Side-chain swaps in a minibinder against an HTH luxR-type domain-containing protein

The target was an HTH luxR-type domain-containing protein from Paracoccaceae.

Target sequence: MTKFSNFSTNADRQPAPVHVAVVDAMSEFCDALQGRHTLGEALAHLVRSVGAECGMVVRSRLGGKPQRVAVHDERRGEPVRPLVASYAADHFGAALENARPGSLWLGSSVAGDGTLADWQGARRMREFGVLILASSPSARDHVELHFRQEPLPSLSAAIEAMLPTLVRAWAKRQAGLVSQAIAGHRTRADVTSGKPILGEANPAQLSRAEFRVCLLLSRGLPVEGVSAELGLARSTVRSHLRSIHCKTGTSSLAELVFRLLETGDPEPAGGFRRL

Starting binder sequence: MSRAGRKYQRYLDRRQAELERELREKRAAGTLTGEDLENIEESGRNLRKRQRRLERLMRFLES

Co-folded model of the target and the binder:
């Protein structure tokens, strides 16, 4: 009466193949494309699931500069050059003008010593992948992924197998999603650009708790020190940091701290700005 | 220079024709979105900028 009596081995107990992680990340990305999550959250999951360190969703119009739709950058605890640029167009050149949706392009397939190679050397990256989501004469949408080590062939194959599904999901994305994401990046940057984050104007509209977290970070406390000083659980501080990142348009703790130190604390009187 | 100018002009002509074809095909199929139109219009502006730059260079070289 059962369909499973013919299983004959324990092979099914092996660790899940890497493509299972890719399928899970694809489901999250599809939810984001329907507005249930941000593209940044979905990109973060994809980056982690494929073992990349950082990634970017990019729109390129013919003859225009690439536009960041979403960006995610995992921190490793050392000073690193952050991901702020798109590299696909510069590295592959005119070949990308005819790229087909659903294709995977590997940076190592083209010899180069340009800006990608310089950034890879500085960031200690070994591979660069480009996932083409949409392509027309007027615009290309793609994902850029950066790997600290060369991805295994099985991972590349899993990504290639899932790309047709991602392309279909991308085509059915919520109307205006990309334009809103691009505008959201500029709006967050504009809200805090040129104004002290911790100034009286409170340009990021931080809550009282969020302001206190930022103040302590600007004084050089690590997250553990902030937790101890405020008497908050680490999970509570991390929840505040997620909200702070959203309100300030920052994607990492390092970027947040840089922005806080660049604008400085409110100064009651003259004094040193850094230790 | 003239040879390089003609090659660049052919490239601009090809890309312009491609944009025009995209617009025609999407209108005919009923699939043209506001996002598509925005992308086509911006790409067209970019090509017109490059066309004007090429025309200025050619006039300078003829003087």
């Amino acid at each position: 009466m059962t369909k499973f009596s013919n299983f004959s081995t324990n092979a099914d107990r092996q660790p899940a193949p890497v493509h299972v992680a890719v399928v899970d990340a694809m489901s999250e990305f599809c939810d984001a494309l329907q507005g249930r999550h941000t593209l940044g959250e979905a990109l973060a999951h994809l980056v982690r699931s494929v073992g990349a360190e950082c990634g970017m969703v990019v729109r390129s119009r013919l003859g225009g500069k690439p536009q960041r739709v979403a960006v995610h950058d995992e921190r490793r605890g050392e000073p690193v050059r952050p991901l702020v640029a798109s590299y696909a167009a510069d590295h592959f050149g005119a070949a990308l003008e005819n790229a087909r949706p659903g294709s995977l392009w590997l940076g190592s397939s083209v010899a180069g010593d340009g800006t990608l190679a310089d950034w890879q050397g500085a960031r200690r990256m070994r591979e660069f992948g480009v996932l083409i989501l949409a392509s027309s004469p007027s615009a290309r949408d793609h994902v850029e992924l950066h790997f600290r080590q060369e991805p295994l062939p099985s991972l590349s194959a899993a990504i290639e197998a899932m790309l047709p599904t991602l392309v279909r999901a991308w085509a059915k994305r919520q109307a205006g999603l990309v334009s809103q994401a691009i505008a959201g990046h500029r709006t967050r940057a504009d809200v805090t650009s040129g104004k002290p984050i911790l100034g009286e104007a409170n340009p990021a509209q931080l809550s009282r708790a969020e302001f206190r977290v930022c103040l302590l970070l600007s004084r050089g406390l690590p997250v553990e020190g902030v937790s101890a000083e405020l008497g908050l659980a680490r999970s509570t501080v991390r929840s505040h940091l997620r909200s702070i990142h959203c309100k300030t348009g920052t994607s990492s703790l390092a970027e947040l701290v840089f922005r806080l130190l660049e604008t400085g604390d409110p100064e009651p009187a003259g004094g040193f700005r850094r230790l | 220079m003239s040879r390089a100018g003609r090659k660049y002009q052919r490239y601009l002509d090809r890309r312009q024709a491609e944009l025009e074809r995209e617009l025609r095909e999407k209108r005919a199929a009923g699939t043209l979105t506001g996002e598509d139109l925005e992308n086509i219009e911006e790409s067209g502006r970019n090509l017109r900028k490059r066309q004007r730059r090429l025309e200025r260079l050619m006039r300078f070289l003829e003087s």

All structures and binding effects described here were predicted by computation, and none was measured.

1. The first design combined E41→Q and S43→A. In silico, its affinity declined relative to the reference, meaning the best design so far, here the starting binder. Binder S43 had hydrogen-bonded to the backbone of target L62 and S138 and rested against both, while E41 had no lasting contact. The new complex could not be modelled reliably, so neither swap could be singled out, and both were dropped.

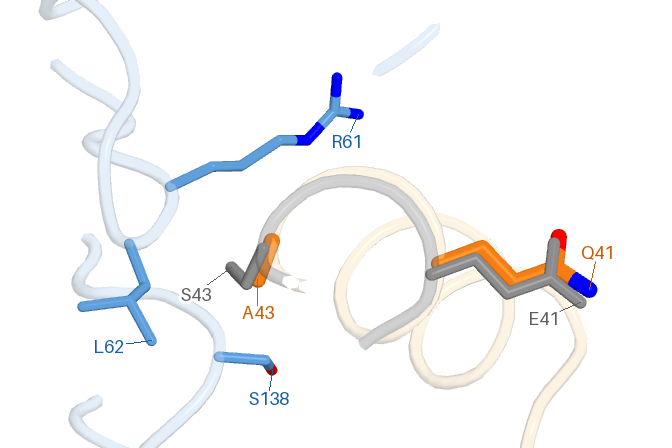
Binder swaps S43→A and E41→Q are shown with target R61, L62 and S138, with old side chains in gray, new ones in orange and target residues in blue. Dashes in these pictures mark polar contacts in a single prediction; a bond that most other predictions lack is treated as absent in the text.

2. After E18→Q and E22→I in the binder's first helix, predicted affinity stood below that of the reference. Both glutamates had touched target P137, and E22 had also hydrogen-bonded to target S136 and S138, including the S138 backbone. No dependable pose emerged. An isoleucine side chain cannot form those bonds, a likely cost, although position 18 may have contributed.

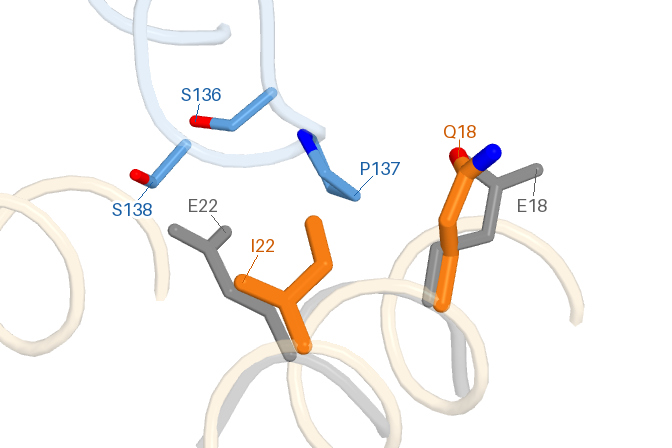
E22→I and E18→Q are laid onto the earlier pose beside target S136, P137 and S138.

3. For E18→Q with E22→V, the computed verdict was much weaker binding, without a trustworthy pose. Like isoleucine, valine offers no polar group to the target's serines, and it is less comfortable in a helix. Since the previous design also carried E18→Q, the steeper fall suggested that valine was the poorer replacement at binder position 22.

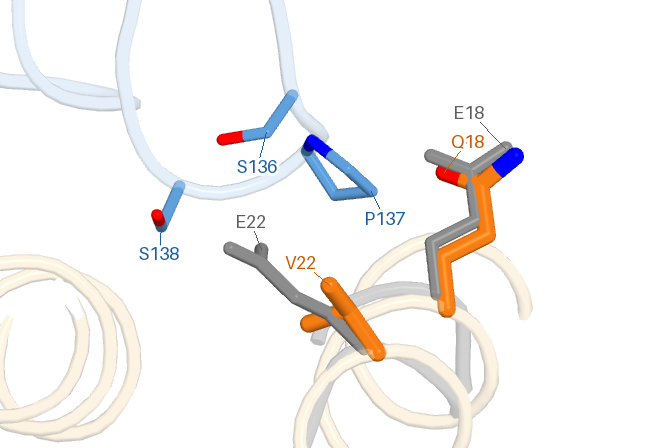
E22→V and E18→Q are superimposed on the earlier pose with target S136, P137 and S138.

4. With E18→M and I40→Y in place, the binder was expected to hold the target less well. Its E18 had leaned on target P137, and I40, in the second helix, on target S138. A tyrosine ring may have been too bulky beside that loop, but the binder's placement was uncertain and the two effects could not be separated.

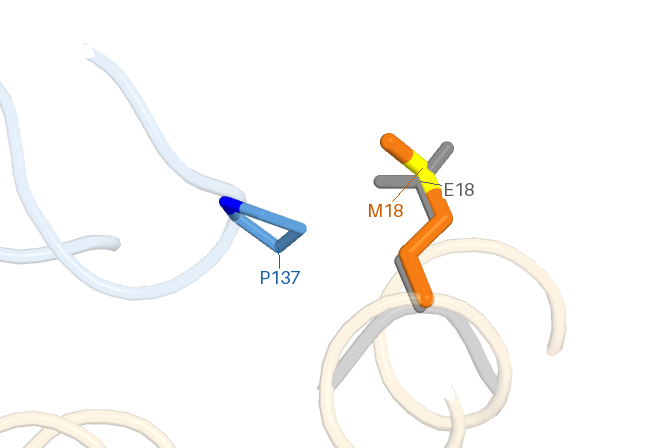
E18→M is laid onto the earlier pose next to target P137.

5. With Q16→L and R53→Q, the modelled binder appeared to bind more tightly, and it became the reference. Position 16 made no persistent contact before or after, whereas Q53, unlike the arginine, settled against target F258 and E262. The pose shifted, and binder R50 gained a hydrogen bond to the backbone of target G63. These contacts may explain the gain, though leucine might also have steadied the first helix.

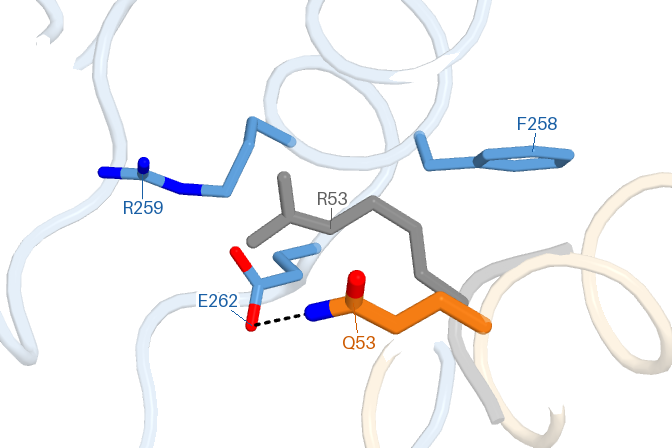
R53→Q is shown with target F258, R259 and E262, with the old binder laid onto the new pose.

6. The design carrying L47→R and F60→K fell far below the reference in computed affinity and gave no reliable pose. Binder L47 had made a hydrophobic contact with target L62, while F60 had no regular partner on the target. Putting a charge against L62 was probably unfavorable, and losing the phenylalanine could also have disturbed the binder's own fold.

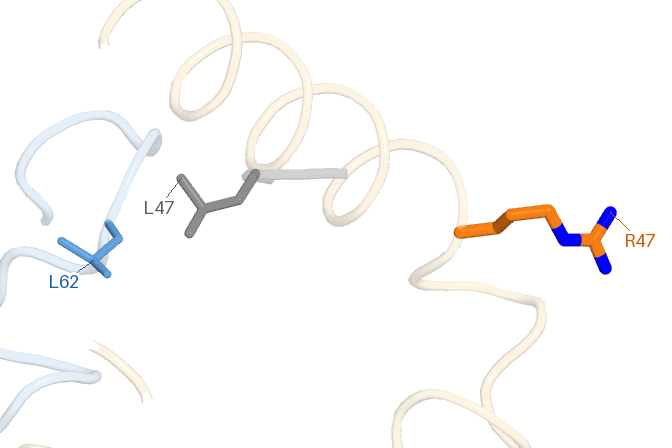
L47→R is overlaid on the earlier pose beside target L62.

7. Predicted affinity after E22→P and E42→K stood far below that of the reference. Binder E22 had bonded to target S136 and S138, and E42 had lain against target R61. With no credible pose, the explanation rested on chemistry: proline would remove those bonds and strain the helix, while lysine would bring a positive charge close to an arginine.

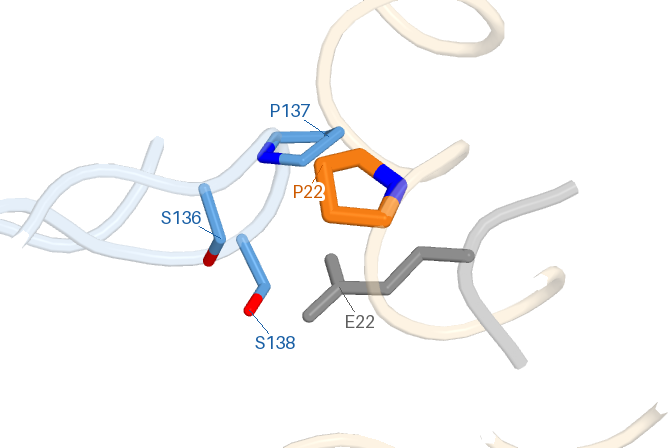
E22→P is laid onto the earlier pose with target S136, P137 and S138.

8. For Y8→R with L19→K, the prediction was greatly worsened binding, and the binder could not be placed with confidence. Its Y8 had only grazed target F258, but L19 had nestled against target L62, P137 and S138. Burying a lysine in that largely nonpolar patch seemed the likelier cause, although neither swap was tested alone.

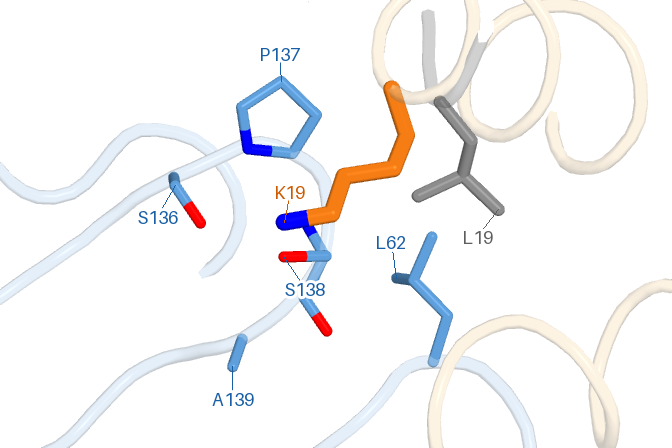
L19→K is superimposed on the earlier pose with target L62, S136, P137, S138 and A139.

9. With I40→M alone, the binder was predicted to bind less well. Methionine touched target S138 just as isoleucine had, so the contacts did not explain the loss. The shape or rigidity of isoleucine may simply have fitted the site better.

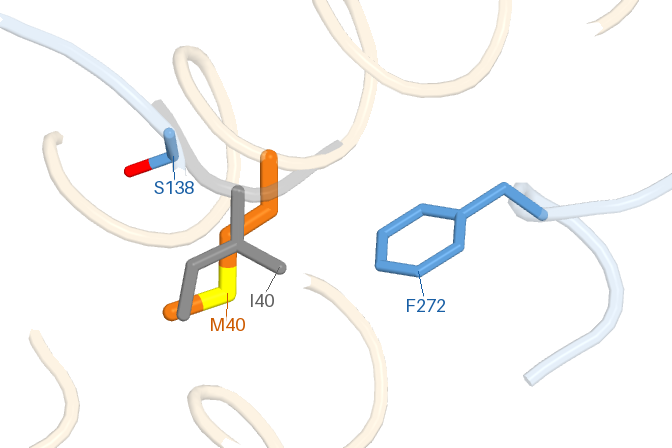
I40→M is shown with target S138 and F272.

10. With S43→A alone, the binder appeared in the model to bind more tightly, and the swap was carried forward. Serine had touched target L62 and hydrogen-bonded to the backbone of L62 and S138. Alanine gave up those bonds and sat against both residues in a shifted pose. A small, helix-favoring side chain that is easy to bury may have been worth more than the bonds. Design 1 had included this swap, but alongside E41→Q and on the starting sequence.

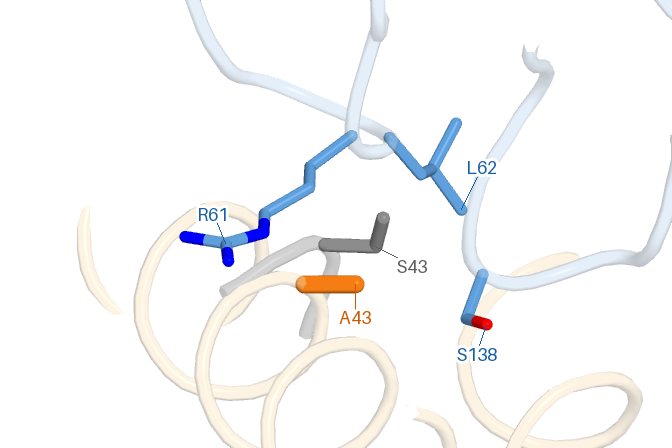
S43→A is shown with target R61, L62 and S138.

11. In silico, the design with M58→Q and L61→Y improved on the reference's affinity and took its place. Both positions lay near the end of the binder's second helix, and neither held a stable contact with the target before or after. The pose shifted, but no direct interaction accounted for the gain.

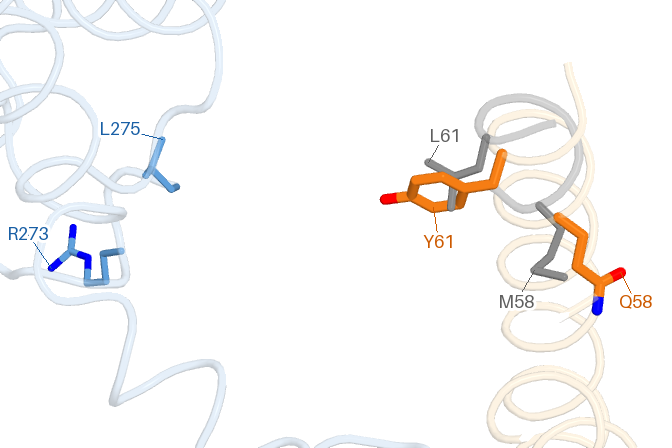
L61→Y and M58→Q are shown with target R273 and L275.

12. After N46→S, computed affinity stood far below that of the reference. Serine still touched target G63 but lacked the asparagine's hydrogen bond to the backbone of target L62. The pose moved, and binder R50 lost its packing against G63. Serine was probably too short to reach the backbone, which suggested that N46 helped hold the helix in register with this loop.

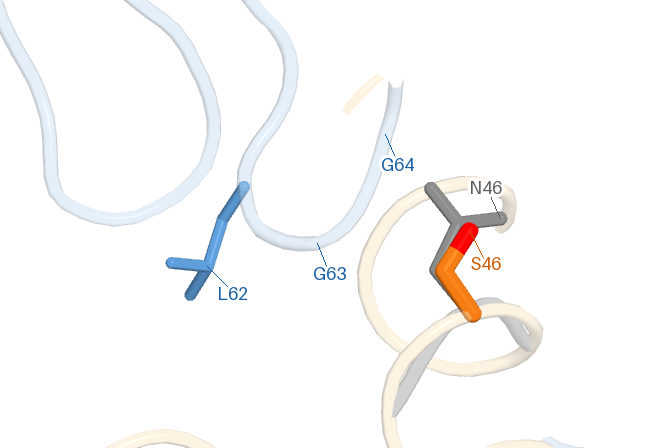
N46→S is shown with target L62, G63 and G64, with the old binder laid onto the new pose.

13. For E18→N with N39→D, the modelled verdict was much weaker binding, with no dependable pose. Binder E18 had touched target P137, while N39 had hydrogen-bonded to target R61 and rested on A139. A shorter residue at 18 might have lost its contact, and a charge at 39 might have been costly to bury.

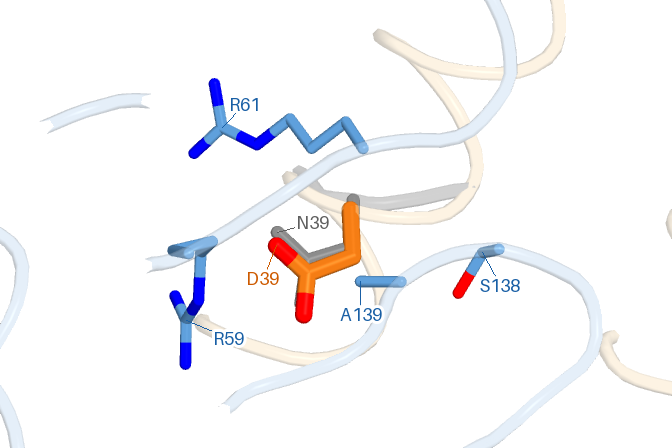
N39→D is laid onto the earlier pose with target R59, R61, S138 and A139.

14. With I40→V and E42→M in place, weaker binding was expected. Binder position 40 still met target S138, and position 42 still met target R61, so the contacts left the decline unexplained. Valine may have filled the space less completely, or methionine may have removed a useful negative charge near the arginine.

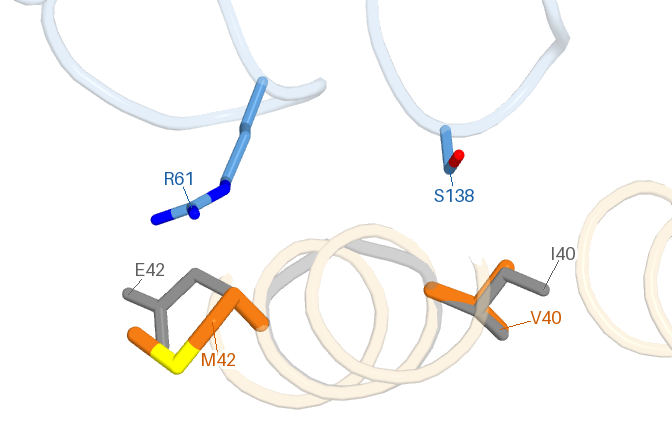
I40→V and E42→M are shown with target R61 and S138.

15. With R15→K and R50→Y, the binder appeared by computation to bind less tightly. K15 kept the contact with target L62 and the salt bridge to target E97, while Y50 preserved both the packing and the backbone hydrogen bond at target G63. The unchanged partners offered no explanation, though either arginine may have made its contacts with better geometry.

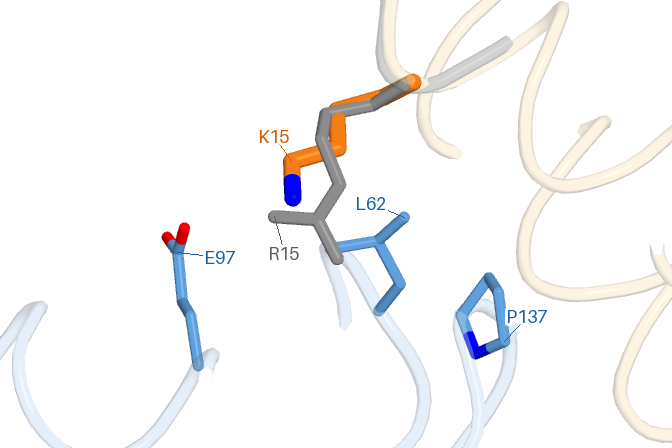
R15→K is shown with target L62, E97 and P137.

16. In silico, the design with E41→Q alone was on par with the reference in affinity, and the swap was not kept. The glutamate had no lasting contact, and glutamine only brushed target R274 in a shifted pose. Neither swap from design 1 had thus been harmful singly, so that earlier loss may have reflected their combination or the different surrounding sequence.

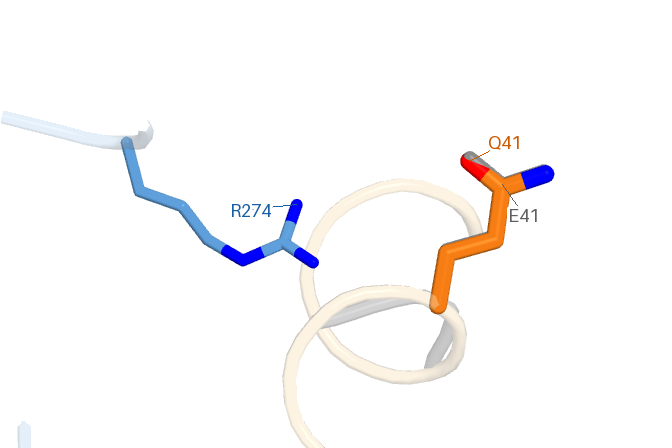
E41→Q is shown with target R274.

17. Predicted affinity after L19→P and E35→Y lay far below that of the reference, and no reliable complex emerged. Binder L19 had fitted against target L62, P137 and S138, while E35 had formed salt bridges with target R59 and R173. Proline probably distorted the first helix, and neutral tyrosine could not replace the charge pairing. Either might have sufficed.

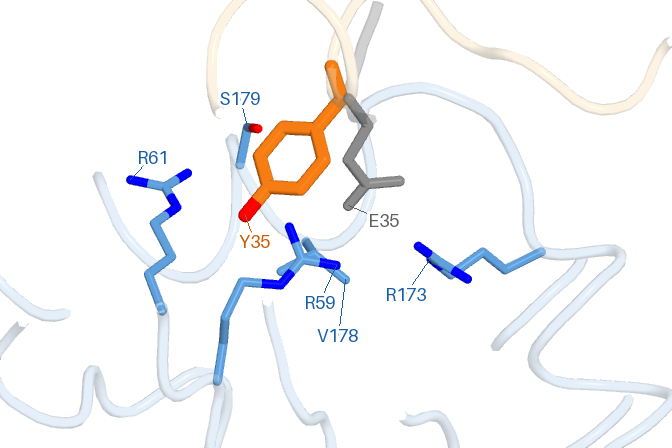
E35→Y is overlaid on the earlier pose with target R59, R61, R173, V178 and S179.

18. For N39→D with A43→S, the computed verdict was a large loss of binding. D39 stayed against target A139 and formed salt bridges with target R59 and R61, while S43 regained its backbone bonds to target L62 and S138. However, the pose shifted and binder E35 no longer packed against R59. The reversal of design 10 probably explained part of the loss, and aspartate may have competed with E35 for R59. Added polar contacts do not necessarily repay the cost of shedding water.

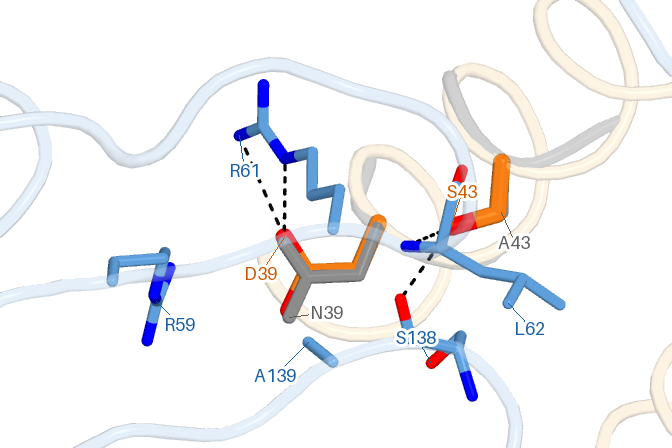
N39→D and A43→S are shown with target R59, R61, L62, S138 and A139, with the old binder laid onto the new pose.

The best overall was design 11, which carried Q16→L, S43→A, R53→Q, M58→Q and L61→Y. It was predicted to bind far better than the starting binder, and its interface was modelled with confidence.

Final binder sequence: MSRAGRKYQRYLDRRLAELERELREKRAAGTLTGEDLENIEEAGRNLRKRQRQLERLQRFYES

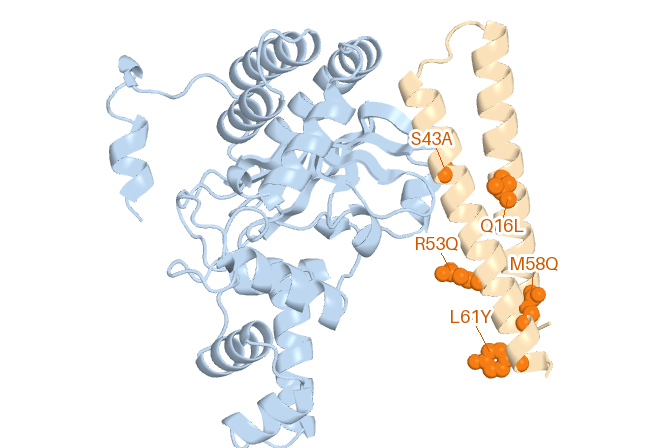
The whole final complex is shown with the target in pale blue, the binder in pale orange and the side chains that differ from the start as orange spheres.

Taken together, the predictions favored a binder that fitted closely against two target loops, L62 to G63 and P137 to S138. Nonpolar side chains suited the center of this interface: leucines at binder positions 19 and 47, isoleucine rather than methionine at 40, and alanine rather than serine at 43. Around them, the models favored polar groups long enough to reach their partners, with binder E22 bonding to target S136 and S138, N46 to the target's L62 backbone, and R50 to its G63 backbone. Single swaps supported the preferences at 40, 43 and 46, while the rest were inferred from paired swaps.

The favored design also complemented the target's charges. Binder E35 paired with target R59 and R173, binder E38, E42 and neutral N39 met target R61, and binder R15 and Y11 engaged target E97, although Y11 and E38 were never varied. Swaps at 16, 53, 58 and 61 accompanied predicted gains, but none of these residues held a steady target contact in the final model.

The predictions argued against prolines in the first helix, positive charges at 19 or 47, nonpolar residues at 22, aspartate at 39 and shortening N46 to serine.